Side chains of a minibinder against a bacterial MIP18 family-like domain

The target is a bacterial protein containing a MIP18 family-like domain, and the sequence used here may be just one domain of it.

Target sequence: MAKKLTKKDVIDALYNVIDMEIGLDIVNLGFVYGIDIDDDNNVKVVMTLTTPGCPLVAPLQEDVANRLKEIGANDVQVELVWDPPWNPSMMSEEARKRLLGE

The starting minibinder, 81 residues long: GRHWRNADDDFVFSPRDLRRLARGANDYHEYYDSRGRLRRFYSVRVPRARDKRGRYVDALIIINYPVADPDRWHYRVWVID

Co-folded model of the target and the binder:
Amino acid sequence: MAKKLTKKDVIDALYNVIDMEIGLDIVNLGFVYGIDIDDDNNVKVVMTLTTPGCPLVAPLQEDVANRLKEIGANDVQVELVWDPPWNPSMMSEEARKRLLGE
Amino acid sequence: GRHWRNADDDFVFSPRDLRRLARGANDYHEYYDSRGRLRRFYSVRVPRARDKRGRYVDALIIINYPVADPDRWHYRVWVID
């Protein structure tokens, strides 16, 4: 049987998806709000961006989908959400140190 | 804790304003965009930033531009309540 993807597999792949506004990956930026994987390796990623209406949204969604298909995802759905609104405190400790001097 | 609020609509910065802010920054990082252009990113704390309504706020301003075309600045603003 084909190996079932785990949330860790998906998160590891998402480290390669770079937000072009900030130049860091979407995981360290705290853009990934949720991951759902079904028994057929259909993956749903619930994520956000810095603000609504960013013109880079379509390329970013395509990058997410492509990266996940490369690791064995069947269908990929990227759902953008704006609640809660993203803010800088959602970044990882490492990203906050690099970008904010914290 | 701090409570961050997006404040992009509360500020208008000219390229000259953004260059001045960037000169006050301690550091920056660089990365290549999807078109292979080198970009530079700053984050700048401005503790008494004056918004377009004349109010003073503690702001975090992030600034991004392509190094080859620095007049093409992009910025985002968050306010700390």
């Amino acid at each position: 049987m084909a190996k079932k993807l785990t949330k860790k597999d998906v998160i590891d792949a998402l480290y390669n998806v770079i937000d072009m506004e900030i130049g860091l990956d979407i995981v360290n930026l705290g853009f990934v709000y949720g991951i759902d994987i079904d028994d057929d390796n259909n993956v749903k990623v619930v994520m956000t961006l810095t603000t609504p209406g960013c013109p880079l949204v379509a390329p970013l969604q395509e990058d997410v989908a492509n990266r996940l298909k490369e690791i064995g995802a069947n269908d990929v759905q990227v759902e953008l959400v704006w609640d809660p609104p993203w803010n800088p405190s959602m970044m990882s400790e490492e990203a906050r140190k690099r970008l904010l001097g914290e | 804790g701090r409570h961050w609020r997006n404040a992009d609509d509360d500020f208008v910065f000219s390229p000259r304003d953004l260059r001045r802010l960037a000169r006050g920054a301690n550091d920056y990082h660089e990365y290549y965009d999807s078109r292979g252009r080198l970009r530079r990113f700053y984050s700048v704390r401005v503790p008494r930033a004056r918004d377009k309504r004349g109010r003073y706020v503690d702001a975090l301003i992030i600034i991004n531009y392509p190094v080859a075309d620095p007049d093409r600045w992009h910025y985002r603003v968050w306010v700390i309540d």

The site on the target includes a loop bearing Ile18, Met20, Glu21, Ile22, Gly23 and Leu24, along with Thr50 and Thr51, the stretch from Trp86 to Met91, and Leu99, Leu100 and Glu102 near the chain's end. The binder faces it with a set of β-strands. All structures and binding outcomes here come from computation, not measurement. Each step makes one or more replacements in the reference, the best binder design so far.

Changing tryptophan 4 to tyrosine, histidine 29 to leucine and tyrosine 31 to arginine makes a better binder: agree or disagree? Agree; it is predicted to bind better and becomes the reference. Tyr4 keeps the tryptophan's contact with target Pro88, trades Asn87 for Ser89 and hydrogen bonds to Glu102. Leu29 gives up a hydrogen bond to the target's Ile22 backbone and rests against Leu24 and Arg98. Tyr31 bonded to the backbone of target Met20 and Glu21, whereas Arg31 bonds to that of Gly23 and lies along Ile18 and Met20. Binder Arg2 also gains a salt bridge to target Glu102. This step alone cannot divide the credit.

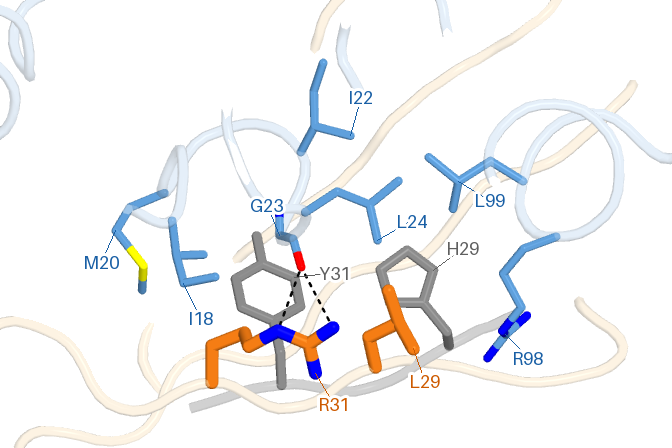
Tyrosine 31 to arginine and histidine 29 to leucine near target Met20, Gly23 and Leu24, with old side chains gray, new ones orange and target residues blue. Dashes in these pictures mark polar contacts in a single prediction; only those that persist from model to model count as bonds in the text.

What happens to binding on reverting only arginine 31 to tyrosine? It is predicted to fall sharply. The variant has no reliable bound arrangement, which suggests that in this background the arginine's reach along target Ile18 and Met20 and its bond to Gly23 matter greatly.

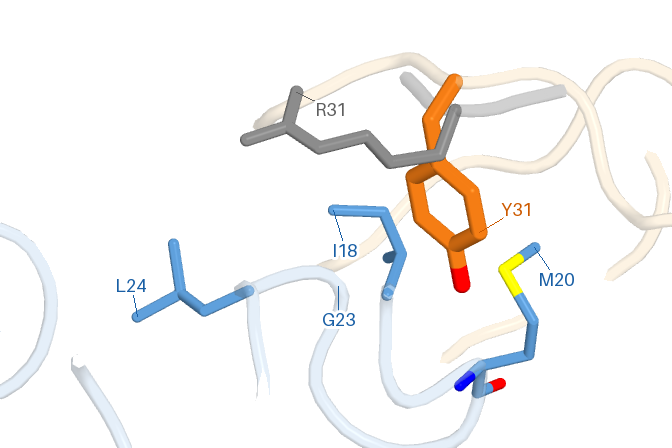
Arginine 31 to tyrosine, overlaid on the reference pose beside target Ile18, Met20 and Gly23.

Would you expect tyrosine 28 to aspartate, isoleucine 62 to asparagine and asparagine 64 to arginine to destabilise the complex? Yes, the predicted loss is large, and the binder cannot be placed with confidence. Tyr28 had no lasting target contact, but Ile62 touched target Ile22 and Asn64 bonded to the Glu21 backbone. Losing either interaction could be responsible.

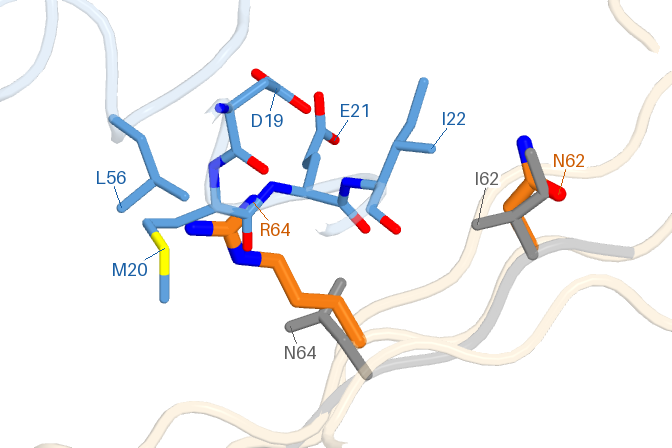
Asparagine 64 to arginine and isoleucine 62 to asparagine, overlaid on the reference pose near target Glu21 and Ile22.

Does phenylalanine 41 to arginine weaken or strengthen binding? It greatly weakens predicted binding, leaving no dependable pose. The ring lay against the target loop from Met20 to Gly23, and a flexible, charged side chain is probably a poor substitute for that flat, nonpolar face.

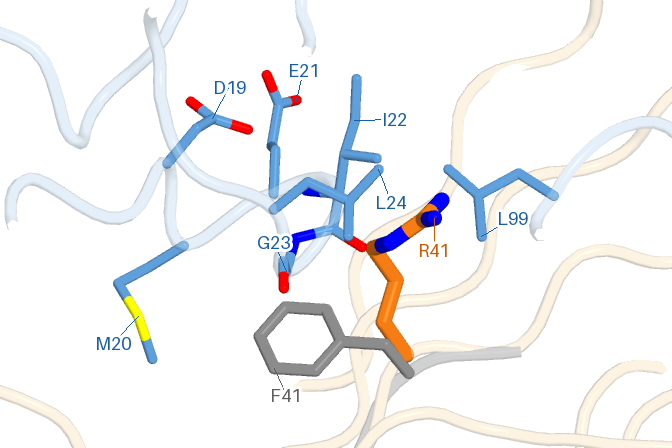
Phenylalanine 41 to arginine, overlaid on the reference pose beside target Met20 through Gly23.

Does phenylalanine 41 to tyrosine loosen or tighten the association? It is predicted to loosen it, though less than arginine does. Tyr41 keeps the same loop contacts and adds a hydrogen bond to the target's Met20 backbone. However, binder Arg31 leaves Met20 and sits near the like charge of target Arg98, while binder Leu29 and Arg76 lose target Leu24 and Thr51, respectively. Accommodating the hydroxyl seems to cost more than its bond returns.

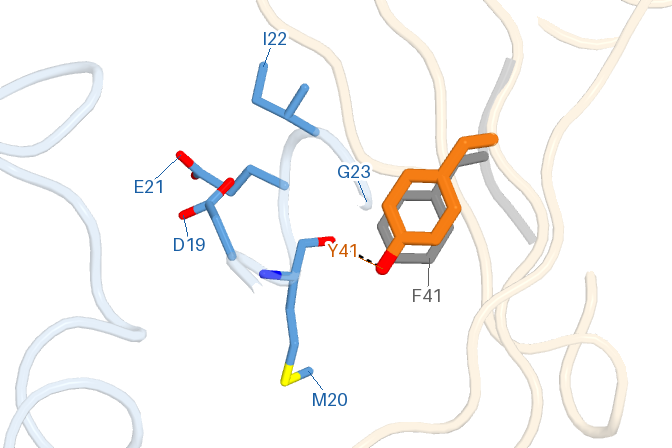
Phenylalanine 41 to tyrosine beside target Asp19 through Gly23.

Do aspartate 8 to leucine, arginine 31 to tyrosine and leucine 60 to arginine together enhance affinity? No, predicted affinity is much diminished, with no convincing complex. Asp8 only grazed target Thr51, while Leu60 sat against target Pro88 and Leu100, unpromising neighbours for a charge. Yet the replacement at 31 was very damaging alone, so the other two cannot be judged.

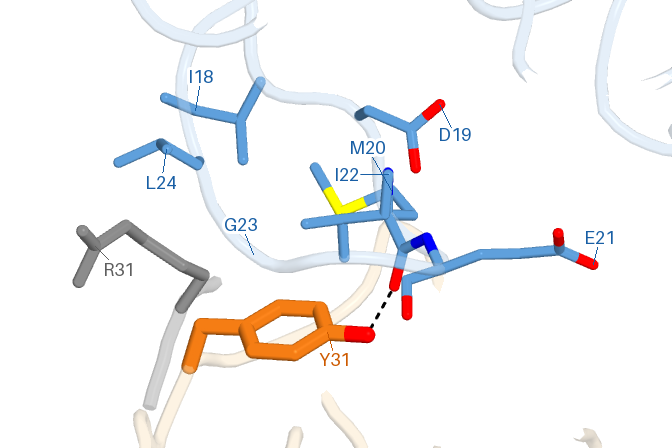
Arginine 31 to tyrosine beside the target loop from Ile18 to Leu24.

Tryptophan 78 to leucine improves on the reference: agree or disagree? Disagree; it is predicted to bind far worse, and its placement is uncertain. The indole spanned target Thr50, Trp86 and Pro88. Leucine is also hydrophobic, but probably too small to cover that surface.

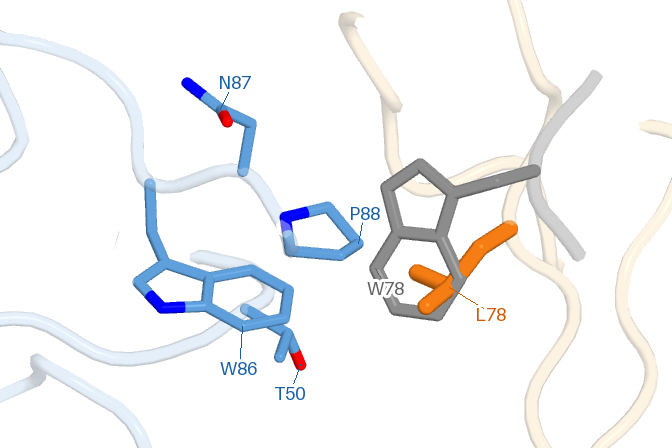
Tryptophan 78 to leucine near target Thr50, Trp86, Asn87 and Pro88.

What happens to binding with arginine 76 to serine? It likely drops steeply, according to the prediction. Arg76 formed a salt bridge with target Glu21 and a hydrogen bond to Thr51. Short, neutral serine holds no steady contact, and binder Trp78 also loses target Thr50. Length, charge or both appear necessary.

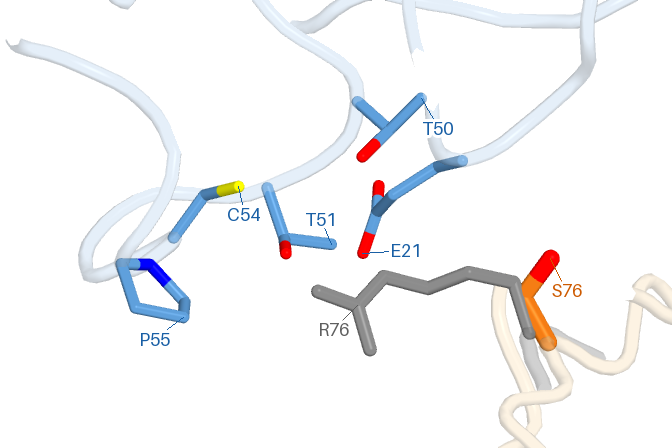
Arginine 76 to serine near target Glu21, Thr50 and Thr51.

Would serine 43 to glutamate, arginine 76 to tyrosine and tryptophan 78 to methionine destabilise the complex? Yes, it is computed to be far less stable, and no trustworthy pose emerges. Ser43 bonded to the backbone of target Leu99, a donor role that charged glutamate cannot fill. The salt bridge at 76 and the indole at 78 disappear too, so there are several plausible causes.

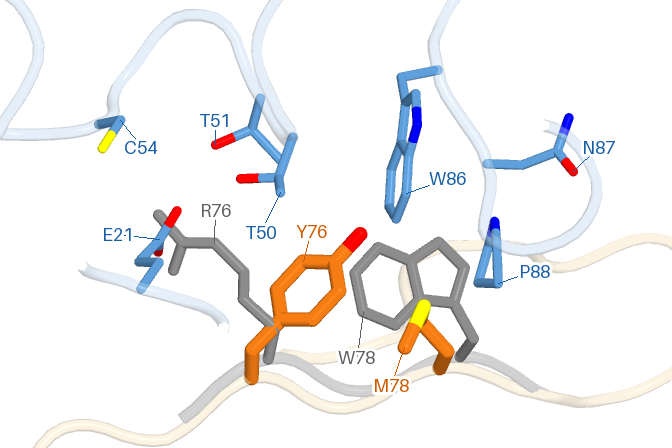
Arginine 76 to tyrosine and tryptophan 78 to methionine, overlaid on the reference pose near target Glu21, Thr51 and Trp86.

Does leucine 29 to histidine weaken or strengthen binding? It strengthens predicted binding, and this variant becomes the reference. In place of leucine's contacts with target Leu24 and Arg98, the restored histidine hydrogen bonds to the backbone of Ile22 and Gly23. The exposed loop backbone apparently rewards a polar partner, and the first step may have succeeded despite its leucine.

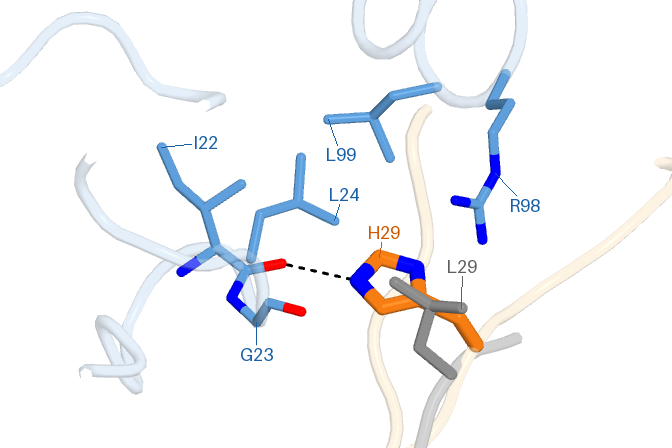
Leucine 29 to histidine near target Ile22, Gly23, Leu24 and Arg98.

Does tyrosine 4 to serine strengthen or weaken the association? The modelled association is much weaker. Tyr4 lay across target Asn87, Pro88 and Ser89 and bonded to Glu102, while serine touches only Pro88. A hydroxyl seems of little use without the ring that extends its reach.

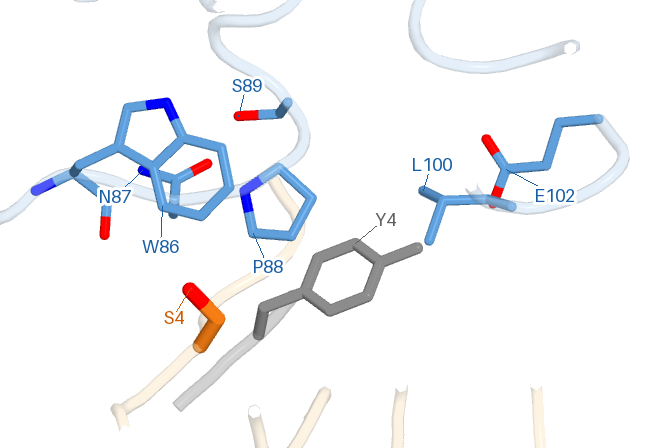
Tyrosine 4 to serine near target Asn87, Pro88, Ser89 and Glu102.

Does tyrosine 4 to lysine give higher affinity than the reference? No, predicted affinity is far lower. Lysine could in principle pair with target Glu102, but it finds no stable partner, and binder Arg2 loses its own salt bridge there. Binder Arg45 gains one, apparently without making up for the missing ring.

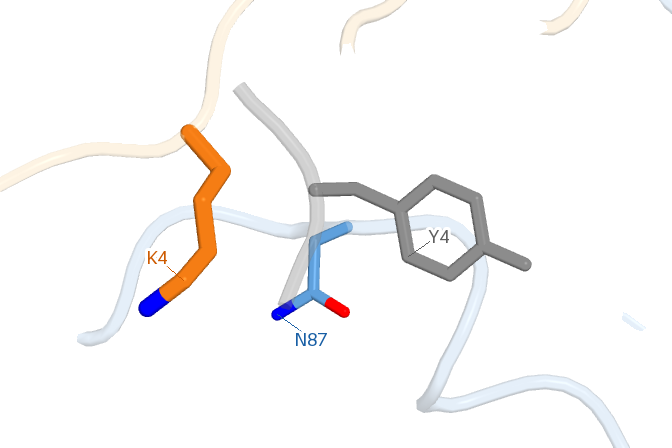
Tyrosine 4 to lysine near target Asn87, with the reference binder overlaid on the new pose.

Arginine 76 to tyrosine, on its own, makes a better binder: agree or disagree? Disagree; computed binding is far worse. Tyrosine touches target Glu21 and hydrogen bonds to it, but the salt bridge is gone, and binder Ile62 loses target Ile22. Taken with the serine result, this suggests that reaching Glu21 is not enough without positive charge.

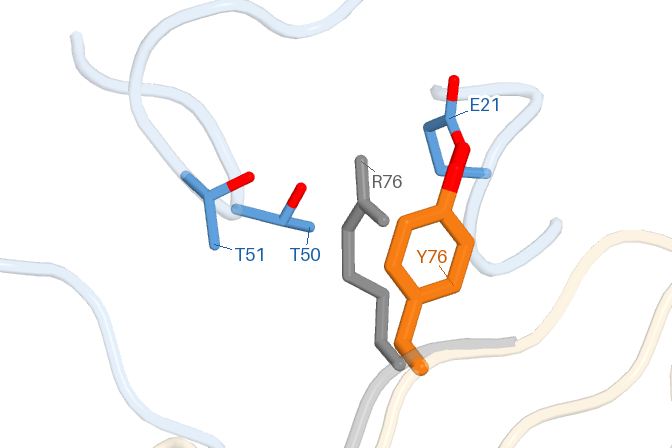
Arginine 76 to tyrosine near target Glu21, Thr50 and Thr51.

What happens with arginine 2 to glycine, arginine 39 to asparagine and asparagine 64 to glutamate? Binding is expected to fall a long way, and the pose is unresolved. Arg2 paired with target Glu102, Arg39 leaned on target Met20, and Asn64 bonded to the backbone of target Glu21, whose side chain might repel a glutamate. Both variants altering Asn64 fare badly, but neither isolates it.

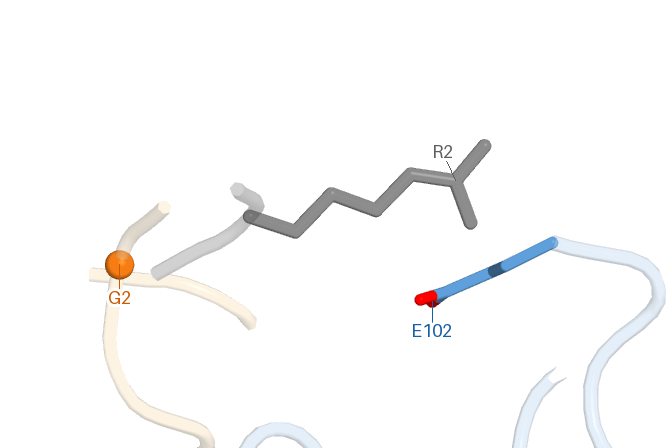
Arginine 2 to glycine, overlaid on the reference pose beside target Glu102.

Would you expect isoleucine 62 to phenylalanine to destabilise the complex? No, it is predicted to stabilise it, and the replacement is carried forward. Isoleucine touched only target Ile22. Phenylalanine keeps that contact and reaches Pro88, Met91 and Leu100, probably filling hydrophobic space between the loop and the rest of the site. Binder Trp78 also gains contact with target Asn87.

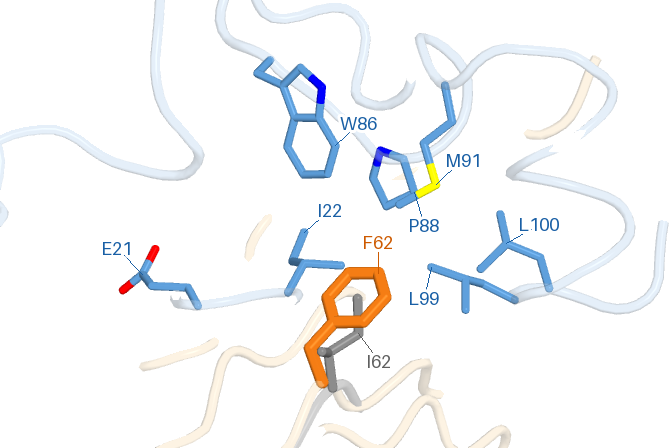
Isoleucine 62 to phenylalanine among target Ile22, Pro88, Met91 and Leu100.

Does aspartate 33 to isoleucine weaken or strengthen binding? It weakens predicted binding greatly. Asp33 only brushed target Met20 and isoleucine makes no steady contact, so the local contacts do not explain the loss. The binder shifts, however: its Tyr28 and Tyr32 meet the target, while His29 loses both bonds to the target backbone. The aspartate may help maintain the pose indirectly.

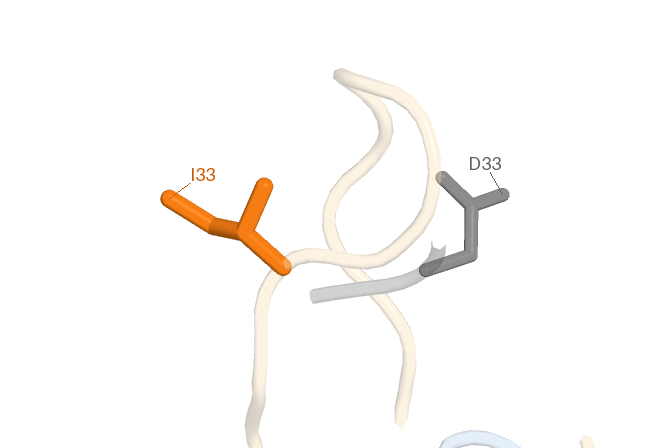
Aspartate 33 to isoleucine, with the reference binder overlaid on the new pose.

The best design overall carries tryptophan 4 to tyrosine, tyrosine 31 to arginine and isoleucine 62 to phenylalanine, with His29 as at the start. Its interface is confidently modelled, and it is predicted to bind far better than the starting design.

Its sequence: GRHYRNADDDFVFSPRDLRRLARGANDYHERYDSRGRLRRFYSVRVPRARDKRGRYVDALIFINYPVADPDRWHYRVWVID

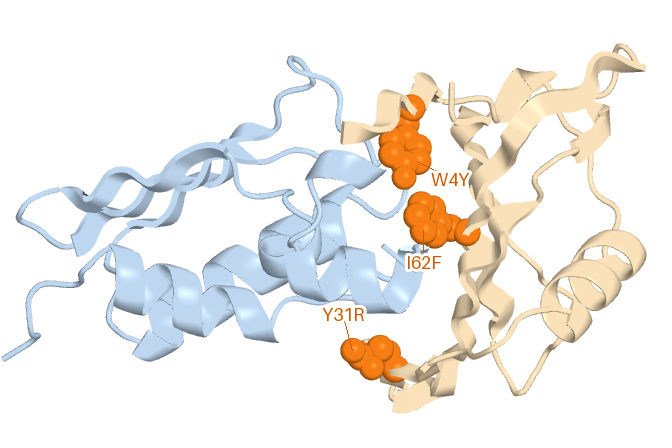
The final complex, with the target pale blue, the binder pale orange and side chains that differ from the start as orange spheres.

Along the target's Ile18 to Gly23 loop, the predictions favor backbone hydrogen bonds from binder His29 and Arg31, a plain phenyl ring at 41, and a positive arginine at 76 to pair with target Glu21. Around target Pro88 they favor aromatic binder side chains: tryptophan at 78, phenylalanine at 62 and tyrosine at 4, although tyrosine is never compared with tryptophan there in isolation. Binder Arg2, Arg39, Ser43, Leu60 and Asn64 complete the interface, with their individual worth untested. The predictions argue against shrinking the rings at 4 and 78, adding a hydroxyl or charge at 41, neutralising 76, using leucine at 29 or tyrosine at 31, and exchanging Asp33 for isoleucine, however little the aspartate touches the target.